# An antibody Fv against a Prochlorococcus TIR domain

The site on this TIR domain from Prochlorococcus poses a mixed chemical problem. A phenylalanine and a methionine lie on a strand just past a loop with two prolines, and arginines, lysines and acidic residues crowd in nearby. A binder has to cover the greasy surface without leaving the neighbouring charges and backbone groups cut off from both water and hydrogen-bond partners.

The target sequence: MDKDSRKLTEEAWLICPNWTEVRRFTKNRNNKDKFFEYMFVDSGIVVGSNGESPPFMKTRKEIKIEDARKEYQQLITSGWQVTEPKW

The starting antibody Fv: VH: EVQLVQSGAEVKKPGESLKISCKGSGYTSTNYFIGWVRQMPGKGLEWMGDIDPDKSYTYYSEKFKVQVTISADKSISTAYLQWSSLKASDTAMYYCARRIYGAIPAFDYWGQGTLVTVSS VL: DIVMTQTPLSLSVTPGQPASISCRSSQSLLDSGGKTLLHWYLQKPGQSPQLLIYEVSNRFEGVPDRFSGSGSGTDFTLKISRVEAEDVGVYYCMQVLQTPYTFGQGTKVEIK

Predicted structure:
């Protein structure tokens, strides 16, 4: 994850304040839209030890990268924290 | 077409081991899980757990965590449900089902079921 | 655990008449991403469950438009506008918001 979360480009992980849910942001490299870049935004349940097990992924949505950056920032503002996969 | 084909019915005695299988075909997505669902005779549906075959990681219902082992062999697109020592109370129909975490985050395709009968 | 409660548990319907099944969850099924993770399944006699409705109101491919779902929060309804002979079986609601995933008790629908 780069230092500037506002310039989300590849992959990033957030964990909610109570450590029960994660959000994963990944670039959709297979989207064929020539005018916009898209990201997958995945929601999953934290399982096992504090972020050391793969999360139990529930949902995925595909949105424009600009909308993904907005969601990322909104989550940070509401107290979600940057995390990294340990698995 | 998406298909999940389960191994055949089993008649067992208490204390015996058993491993049943669920072979998937007709899809190549990596954002899916294979779940196992128990249906006891005349009863409803109970989720037992999901496995992510790609990561070989299993998410158990706490009720079933010590009762069964869920595993997979990604190379042959097959998930397994196994008991080390069957009990009469394990008599049930067992279904496998695919769950995609995507546009339709639900168990969308189900196996035909494997009837397991455990009797003295 | 999220408890899913269906009513009625059994329903006998004259062919061509409507049917309605209620499902109530012990807590909201709305996830943080704005989706409500409630699904409906039909298990016809002697068959595996099949997906009917996902995320409250979306019909799965191949499901006739006489099936509709509605609701929000903790209260959900499956409706069949004109029950046909092929609709007999046990209907289940299911939540996938959190583990363990749980089903309602089932509603058996019969033709009288």
């Amino acid at each position: 994850m780069d230092k500037d979360s506002r310039k989300l480009t590849e992959e990033a992980w957030l964990i909610c304040p109570n450590w029960t849910e994660v959000r994963r942001f990944t670039k959709n490299r297979n989207n064929k839209d020539k005018f916009f870049e898209y990201m997958f935004v995945d929601s999953g349940i934290v399982v096992g030890s504090n972020g050391e097990s793969p999360p139990f992924m529930k949902t995925r949505k595909e949105i424009k990268i600009e909308d993904a950056r907005k969601e990322y920032q909104q989550l940070i503002t509401s107290g979600w924290q940057v995390t990294e996969p340990k698995w | 077409e998406v298909q999940l084909v389960q191994s055949g019915a089993e008649v067992k005695k208490p204390g015996e081991s058993l491993k049943i299988s669920c072979k998937g075909s007709g899809y190549t997505s990596t954002n899916y899980f294979i779940g196992w669902v128990r249906q006891m005779p005349g009863k409803g549906l109970e989720w037992m757990g999901d496995i992510d075959p790609d990561k070989s990681y299993t998410y158990y219902s706490e009720k079933f965590k010590v009762q069964v082992t869920i595993s997979a062999d990604k190379s042959i697109s097959t998930a397994y449900l196994q008991w080390s020592s069957l009990k009469a109370s394990d008599t049930a129909m067992y279904y496998c089902a695919r769950r995609i975490y995507g546009a339709i985050p639900a168990f969308d395709y189900w196996g035909q079921g494997t009837l397991v009968t455990v009797s003295s | 655990d999220i408890v899913m409660t269906q009513t009625p548990l059994s329903l006998s319907v004259t062919p061509g008449q409507p049917a309605s099944i209620s499902c109530r969850s012990s807590q909201s099924l709305l996830d943080s991403g704005g989706k409500t993770l409630l699904h409906w399944y039909l298990q016809k006699p002697g068959q595996s469950p099949q997906l009917l409705i996902y995320e409250v109101s979306n019909r799965f491919e191949g499901v006739p438009d006489r099936f509709s779902g509605s609701g929000s929060g903790t209260d959900f309804t499956l409706k069949i506008s004109r029950v046909e002979a092929e609709d007999v079986g046990v209907y289940y609601c299911m939540q996938v918001l959190q583990t363990p995933y749980t089903f309602g008790q089932g509603t058996k629908v019969e033709i009288k």

Every structure and effect here comes from a computed model of the interface, and none was measured. Binder residues carry H: or L: for the heavy or light chain, while target residues have no prefix. Numbering is sequential along each chain and follows no antibody scheme. Each round made a mutation in the parent, meaning the best design up to that point.

## The charged rim

Round 1 tested H:G102→K in CDR-H3, and predicted binding worsened. The glycine had only grazed R60, and with lysine there the binder could not be placed reliably on the target. A positive charge next to an arginine may have been a cost in this parent, but no dependable contacts were available to check that idea. The starting design remained the parent.

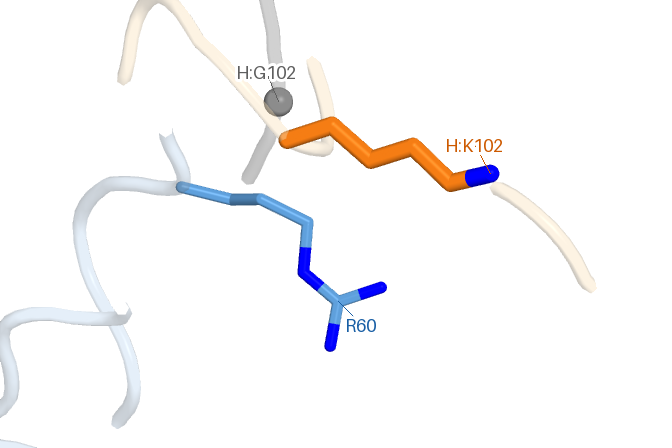
H:G102→K beside target R60, with the old side chain in gray, the new one in orange and the target's residues in blue. Each close-up shows one of several predicted models, with close polar atoms joined by dashes; the text follows the consensus of the predictions, so the two can differ.

After L:S32→L in round 2, the binder was predicted to hold the target more loosely than the parent did. This CDR-L1 serine had hydrogen-bonded to E21 and R23, charged residues on a target strand. The leucine variant gave no trustworthy pose, but a hydrocarbon side chain cannot stand in for a hydroxyl, so the loss of polar contact was a likely cause. Serine stayed.

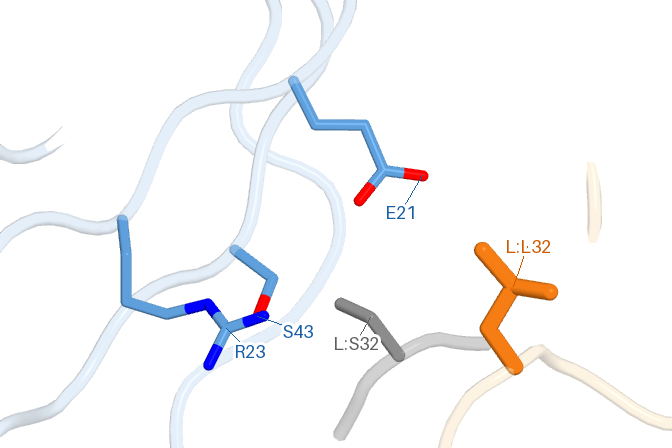
L:S32→L with target E21, R23 and S43.

With H:G102→R in round 3, binding was expected to decrease relative to the parent. The glycine's glancing contact with R60 gave way to an uncertain arrangement of the complex. A bulky, positive guanidinium group may have been hard to accommodate beside another one, though the cause remained unresolved. The mutation was dropped.

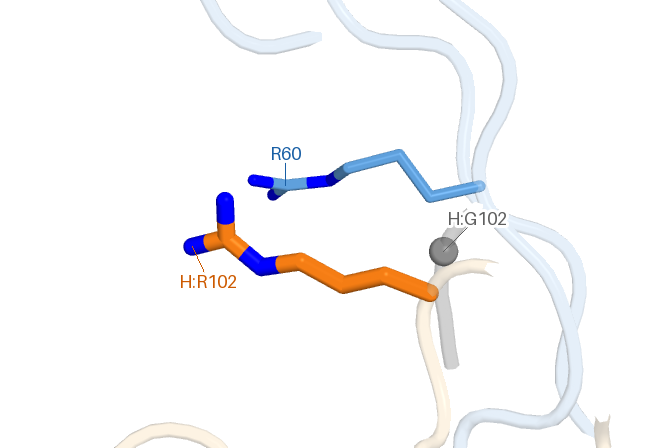
H:G102→R next to target R60.

According to the model, L:S32→R in round 4 probably lowered affinity. Arginine could in principle pair with E21, but it would also bring its charge near R23, and no reliable geometry emerged. Taken with the leucine result, this suggested that the spot suited a small hydroxyl, which can donate a hydrogen bond to an acid and accept one from a base. Serine was again retained.

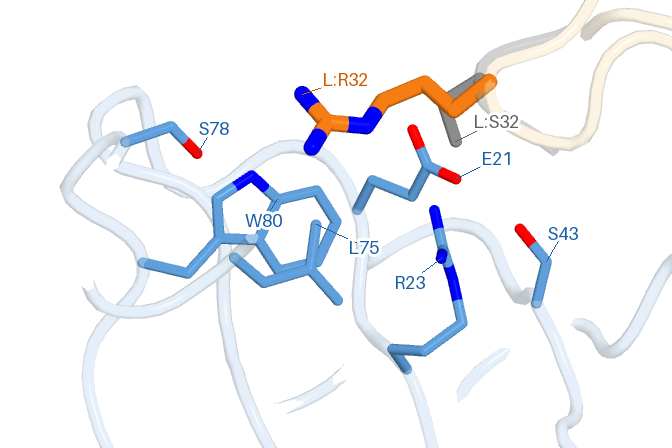
L:S32→R laid onto the parent's pose, with target residues including E21, R23 and S43.

## The proline loop

Carrying H:Y59→L in round 5, the binder formed a weaker predicted interaction than the parent. This CDR-H2 tyrosine had lain against V47, P54, P55 and F56 while hydrogen-bonding to the backbone of the prolines. Proline rings sit well on an aromatic face, and their carbonyls welcome a donor. Leucine offers neither feature, which probably explained the decline, although its own contacts could not be established. It was not kept.

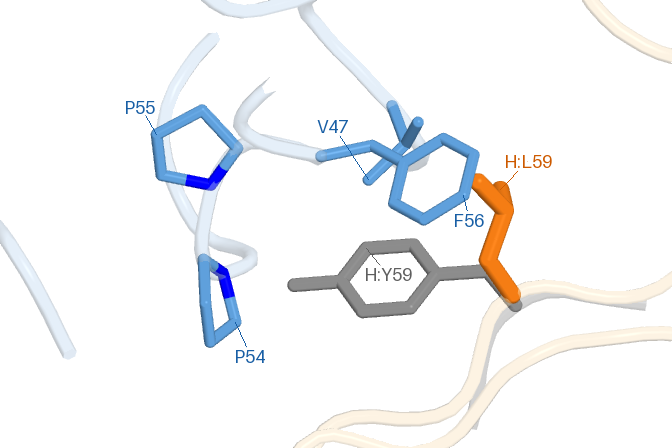
H:Y59→L superimposed on the parent's pose, with target V47, P54, P55 and F56.

In round 6, the H:Y59→I variant performed worse than the parent in the prediction. Its placement was also uncertain. Moving the branch point of the aliphatic chain restored neither ring nor hydroxyl, so hydrophobicity alone seemed insufficient against this loop. Tyrosine stayed, though these rounds could not say which of its features mattered more.

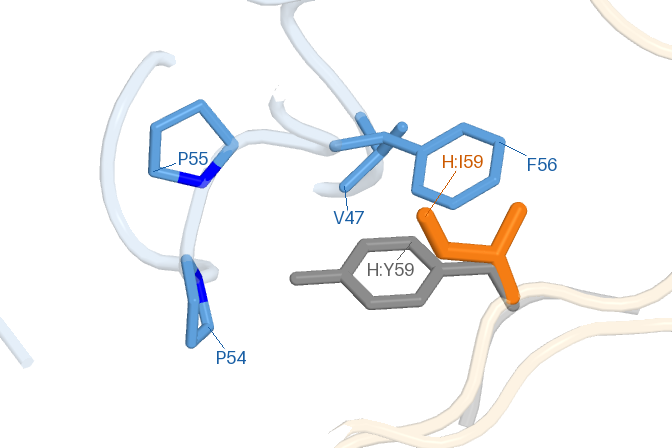
H:Y59→I laid onto the parent's pose beside target V47, P54, P55 and F56.

## The surroundings of F56

Round 7 tested L:T99→I in CDR-L3, and predicted binding improved. Threonine had rested against F56, and isoleucine did too. Trading a hydroxyl for an ethyl group plausibly gave the phenyl ring a longer, wholly nonpolar neighbour. The gain came even though framework residue H:W47 lost contact with F56 and L:K35 lost contact with T59. This variant became the parent.

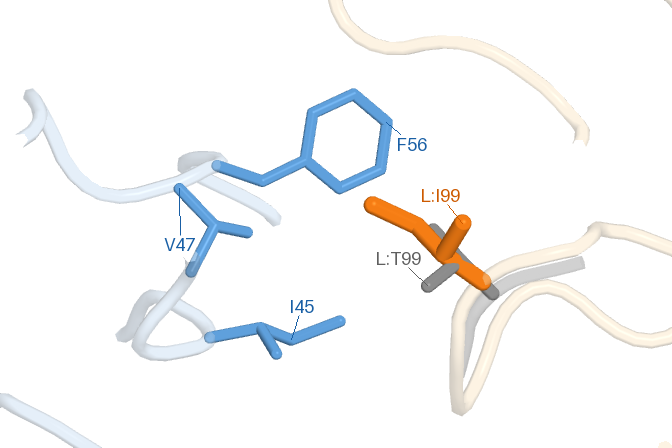
L:T99→I with target I45, V47 and F56.

After H:F33→V in round 8, the modelled hold on the target was far looser than the parent's. The CDR-H1 phenylalanine had spanned F56 and M57, a natural arrangement because aromatic rings associate well with each other and with methionine sulfur. Valine was presumably too short to fill that space, and the model settled on no dependable pose. Phenylalanine was retained.

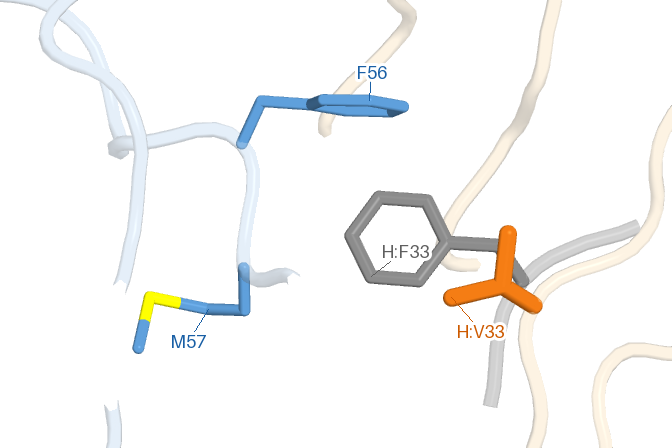
H:F33→V superimposed on the parent's pose, with target F56 and M57.

With L:V96→T in round 9, binding was expected to stay about level with the parent. Valine at this CDR-L3 position had scarcely reached K58, and the same was true of threonine. The two are similar in shape, and a change of polarity so peripheral to the interface apparently mattered little. The parent kept its valine.

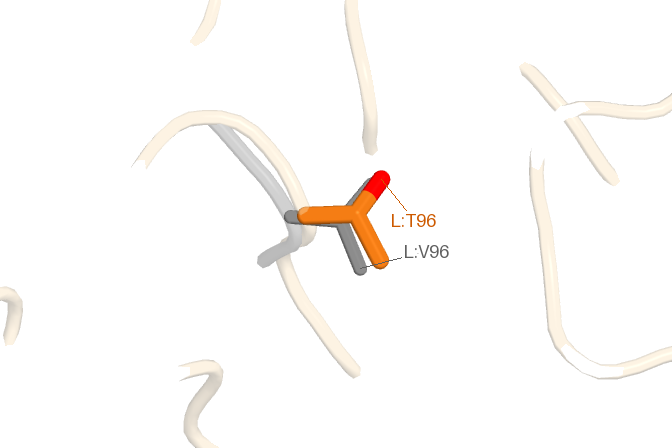
L:V96→T, with no target residue close enough to be drawn.

According to the model, L:I99→V in round 10 probably lowered affinity. Valine keeps the branching of isoleucine but is a carbon shorter, and this variant could not be positioned with confidence. Since threonine, of about the same size, had also ranked below isoleucine, reach toward F56 seemed to matter beyond simply being nonpolar. Isoleucine stayed.

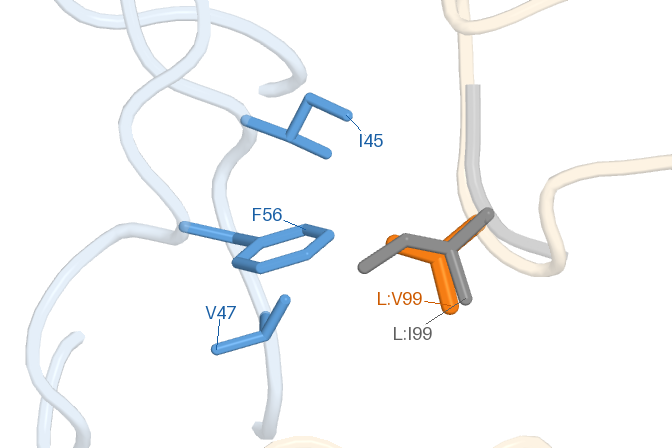
L:I99→V beside target I45, V47 and F56.

Carrying L:Y101→L in round 11, the binder formed a far stronger predicted interaction than the parent. Both the old and the new CDR-L3 side chain touched F56, but the surroundings shifted. H:W47 returned to F56 and L:K35 to T59, while the backbone of L:L97 gave up its hydrogen bond to K58. A smaller, nonplanar side chain may have let F56 settle better between the heavy and light chains. The variant, now bearing L:T99→I + L:Y101→L, became the parent.

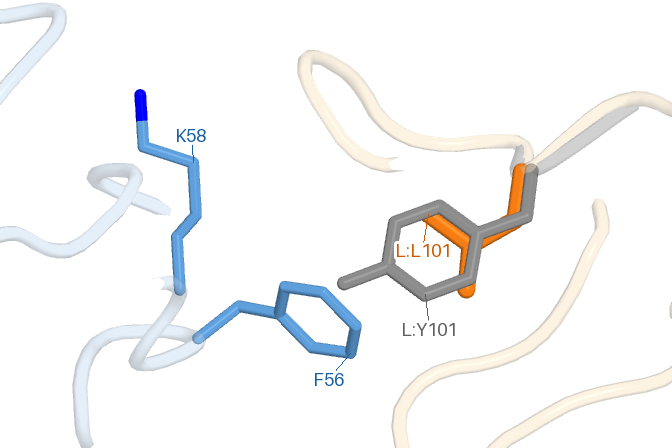
L:Y101→L with target F56 and K58.

## Along the strand from F56 to R60

In round 12, the H:G102→L variant performed far worse than the parent in the prediction. Leucine lay against R60, which glycine had only brushed, so the added contact did not explain the loss. One possibility was that a branched hydrocarbon screened the arginine from water while offering nothing polar in return. The mutation was discarded.

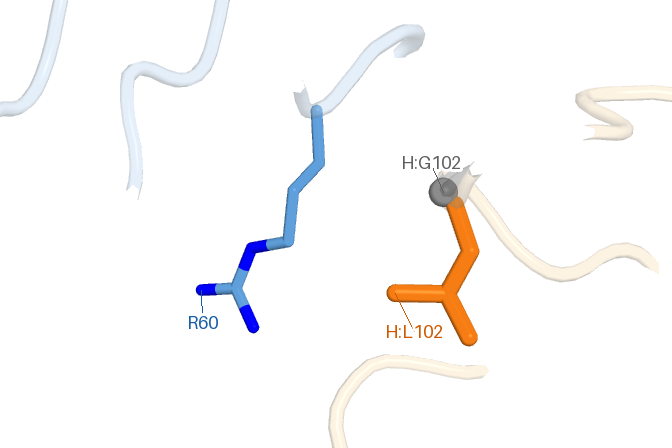
H:G102→L next to target R60.

Round 13 tested L:I99→M, and predicted binding held about steady. Methionine leaned on F56 as isoleucine had. This fitted the earlier results at the position, where the shorter threonine and valine both did less well: a nonpolar chain of sufficient length seemed to serve, whether branched or not. With no clear gain, isoleucine remained.

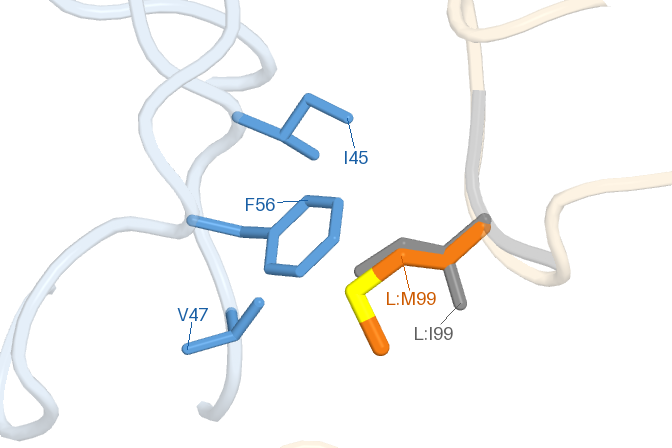
L:I99→M with target I45, V47 and F56.

After H:D50→I in round 14, the binder was predicted to grip the target far more loosely than the parent did. The CDR-H2 aspartate had touched F56, so a hydrophobic replacement might have looked sensible, yet it left no reliable model of the complex. The carboxylate may have helped organize the binder's own residues around the ring, a role that its target contact alone would not reveal. Aspartate stayed.

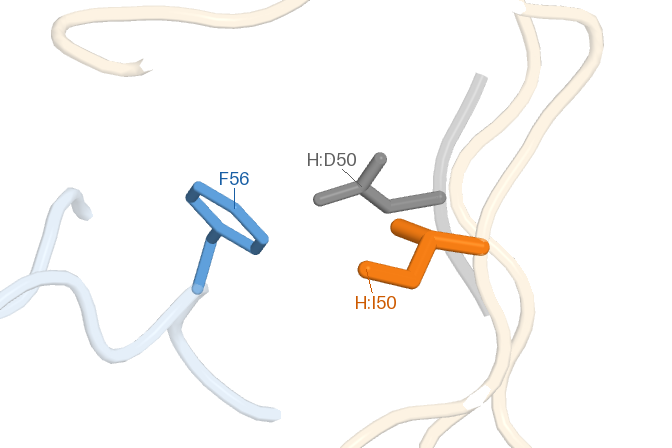
H:D50→I beside target F56.

With H:F33→I in round 15, binding was expected to fall sharply relative to the parent. In this parent the phenylalanine rested on M57, whereas isoleucine made no consistent contact with the target. CDR-H2 changed too: H:K55 left P54 and W87 and moved away from the like charge of R24, while H:Y57 picked up W87. As with valine, a smaller branched side chain apparently could not replace the ring, and it was rejected.

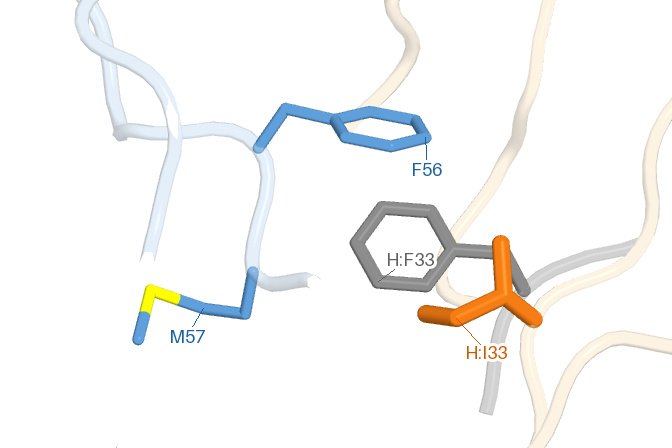
H:F33→I with target F56 and M57.

According to the model, H:D50→K in round 16 probably lowered affinity by a large margin. The short acid beside F56 became a long base, and the binding arrangement was no longer well defined. Either the reversed charge or the added length could have disturbed the surroundings of the ring, and this mutation could not separate them. The parent was unchanged.

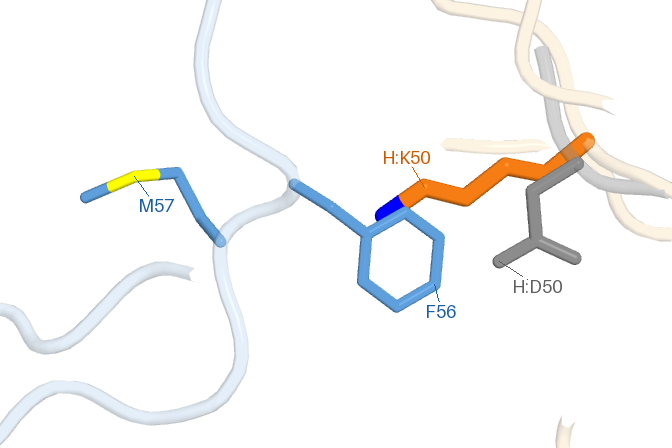
H:D50→K laid onto the parent's pose, with target F56 and M57.

Carrying H:G102→K in round 17, the binder formed a stronger predicted interaction than the parent. Where glycine had hardly met R60, lysine lay along it, despite sitting near the positive charges of R24 and R60. Elsewhere H:Y57 gained contact with V47, H:Y101 reached D42, and L:D31 formed a hydrogen bond to S43. H:W47 lost F56, and H:K55 was no longer close to R24.

Lysine can pack with its methylenes while leaving its amine in water, which might explain why it did better than leucine in the same parent. The gain could also have come from the adjustments elsewhere. This very mutation had lowered predicted binding in round 1, and the two parents differed only by L:T99→I + L:Y101→L. One or both of those changes presumably seated the binder so that lysine could be accommodated. This variant became the parent.

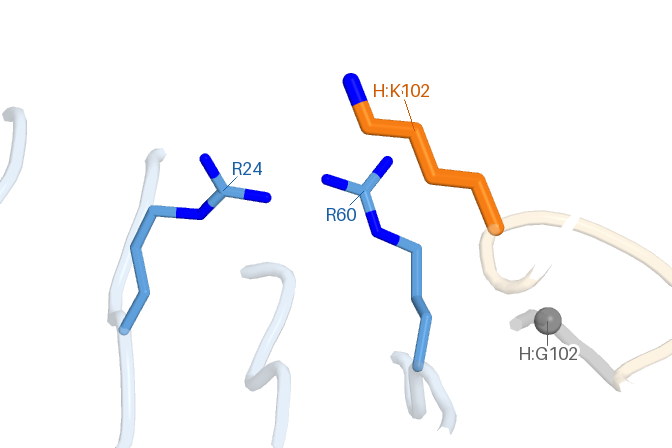
H:G102→K with target R24 and R60.

In round 18, the H:D50→E variant performed far worse than the parent in the prediction. Glutamate kept both the charge and the contact with F56, and H:W47 rejoined that ring. Across the interface, however, L:D31 lost its hydrogen bond to S43 and its salt bridge with K58, and L:E55 lost its hydrogen bond to T59. An extra methylene may have shifted the binder enough to loosen the light chain's polar contacts. Alongside isoleucine and lysine, this pointed to a need for the compact shape of aspartate, which was retained.

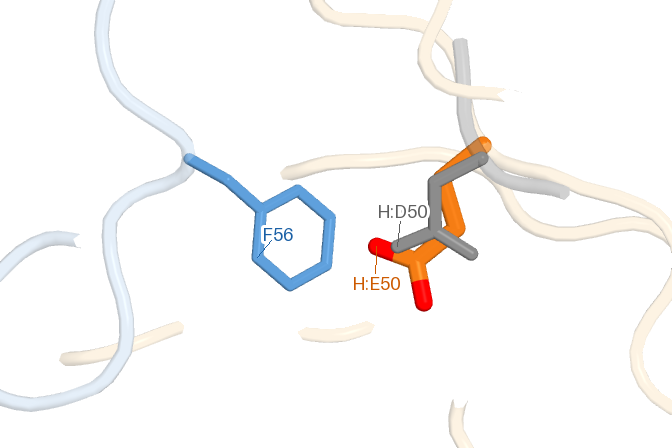
H:D50→E beside target F56.

## The interface as a whole

The best design overall was the round 17 variant, carrying H:G102→K + L:T99→I + L:Y101→L. It was predicted to bind far better than the start, with moderate confidence in the modelled interface.

Its sequence: VH: EVQLVQSGAEVKKPGESLKISCKGSGYTSTNYFIGWVRQMPGKGLEWMGDIDPDKSYTYYSEKFKVQVTISADKSISTAYLQWSSLKASDTAMYYCARRIYKAIPAFDYWGQGTLVTVSS VL: DIVMTQTPLSLSVTPGQPASISCRSSQSLLDSGGKTLLHWYLQKPGQSPQLLIYEVSNRFEGVPDRFSGSGSGTDFTLKISRVEAEDVGVYYCMQVLQIPLTFGQGTKVEIK

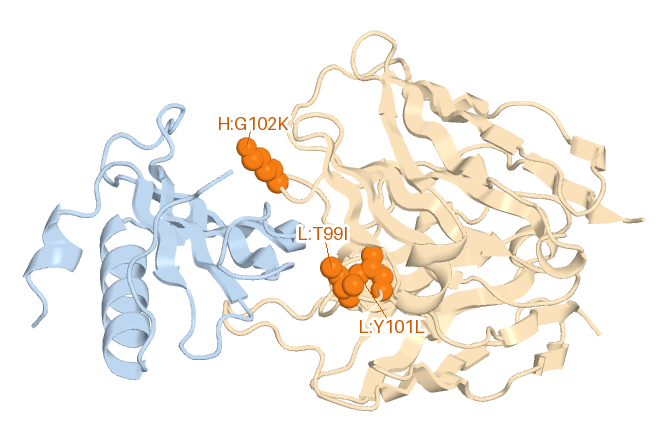
The whole final complex, with the target in pale blue, the binder in pale orange and the side chains that differ from the start as orange spheres.

The predictions favored a closely fitted enclosure for F56, built from both chains. On the heavy side, they preferred an aromatic ring at H:F33 against F56 and M57, tyrosine at H:Y59 for the proline loop and its backbone, and the short acid H:D50. On the light side, they preferred aliphatic packing, with isoleucine or methionine at L:99 and leucine over tyrosine at L:101. H:R99, H:Y101 and H:P105 continued the interface along the strand toward R60, although their preferences went untested.

At the charged rim, the predictions favored the small hydroxyl of L:S32 beside E21 and R23. Lysine was favored at H:102 near R60, but only with the altered CDR-L3, so a mutation rejected in one parent can deserve another look once the interface has changed.

They disfavored branched aliphatic replacements for the rings at H:33 and H:59, short side chains at L:99, bulky ones at L:32, and leucine at H:102, where arginine also did poorly in the starting design. Every replacement tried for H:D50 carried a large predicted cost, even the one that kept its charge.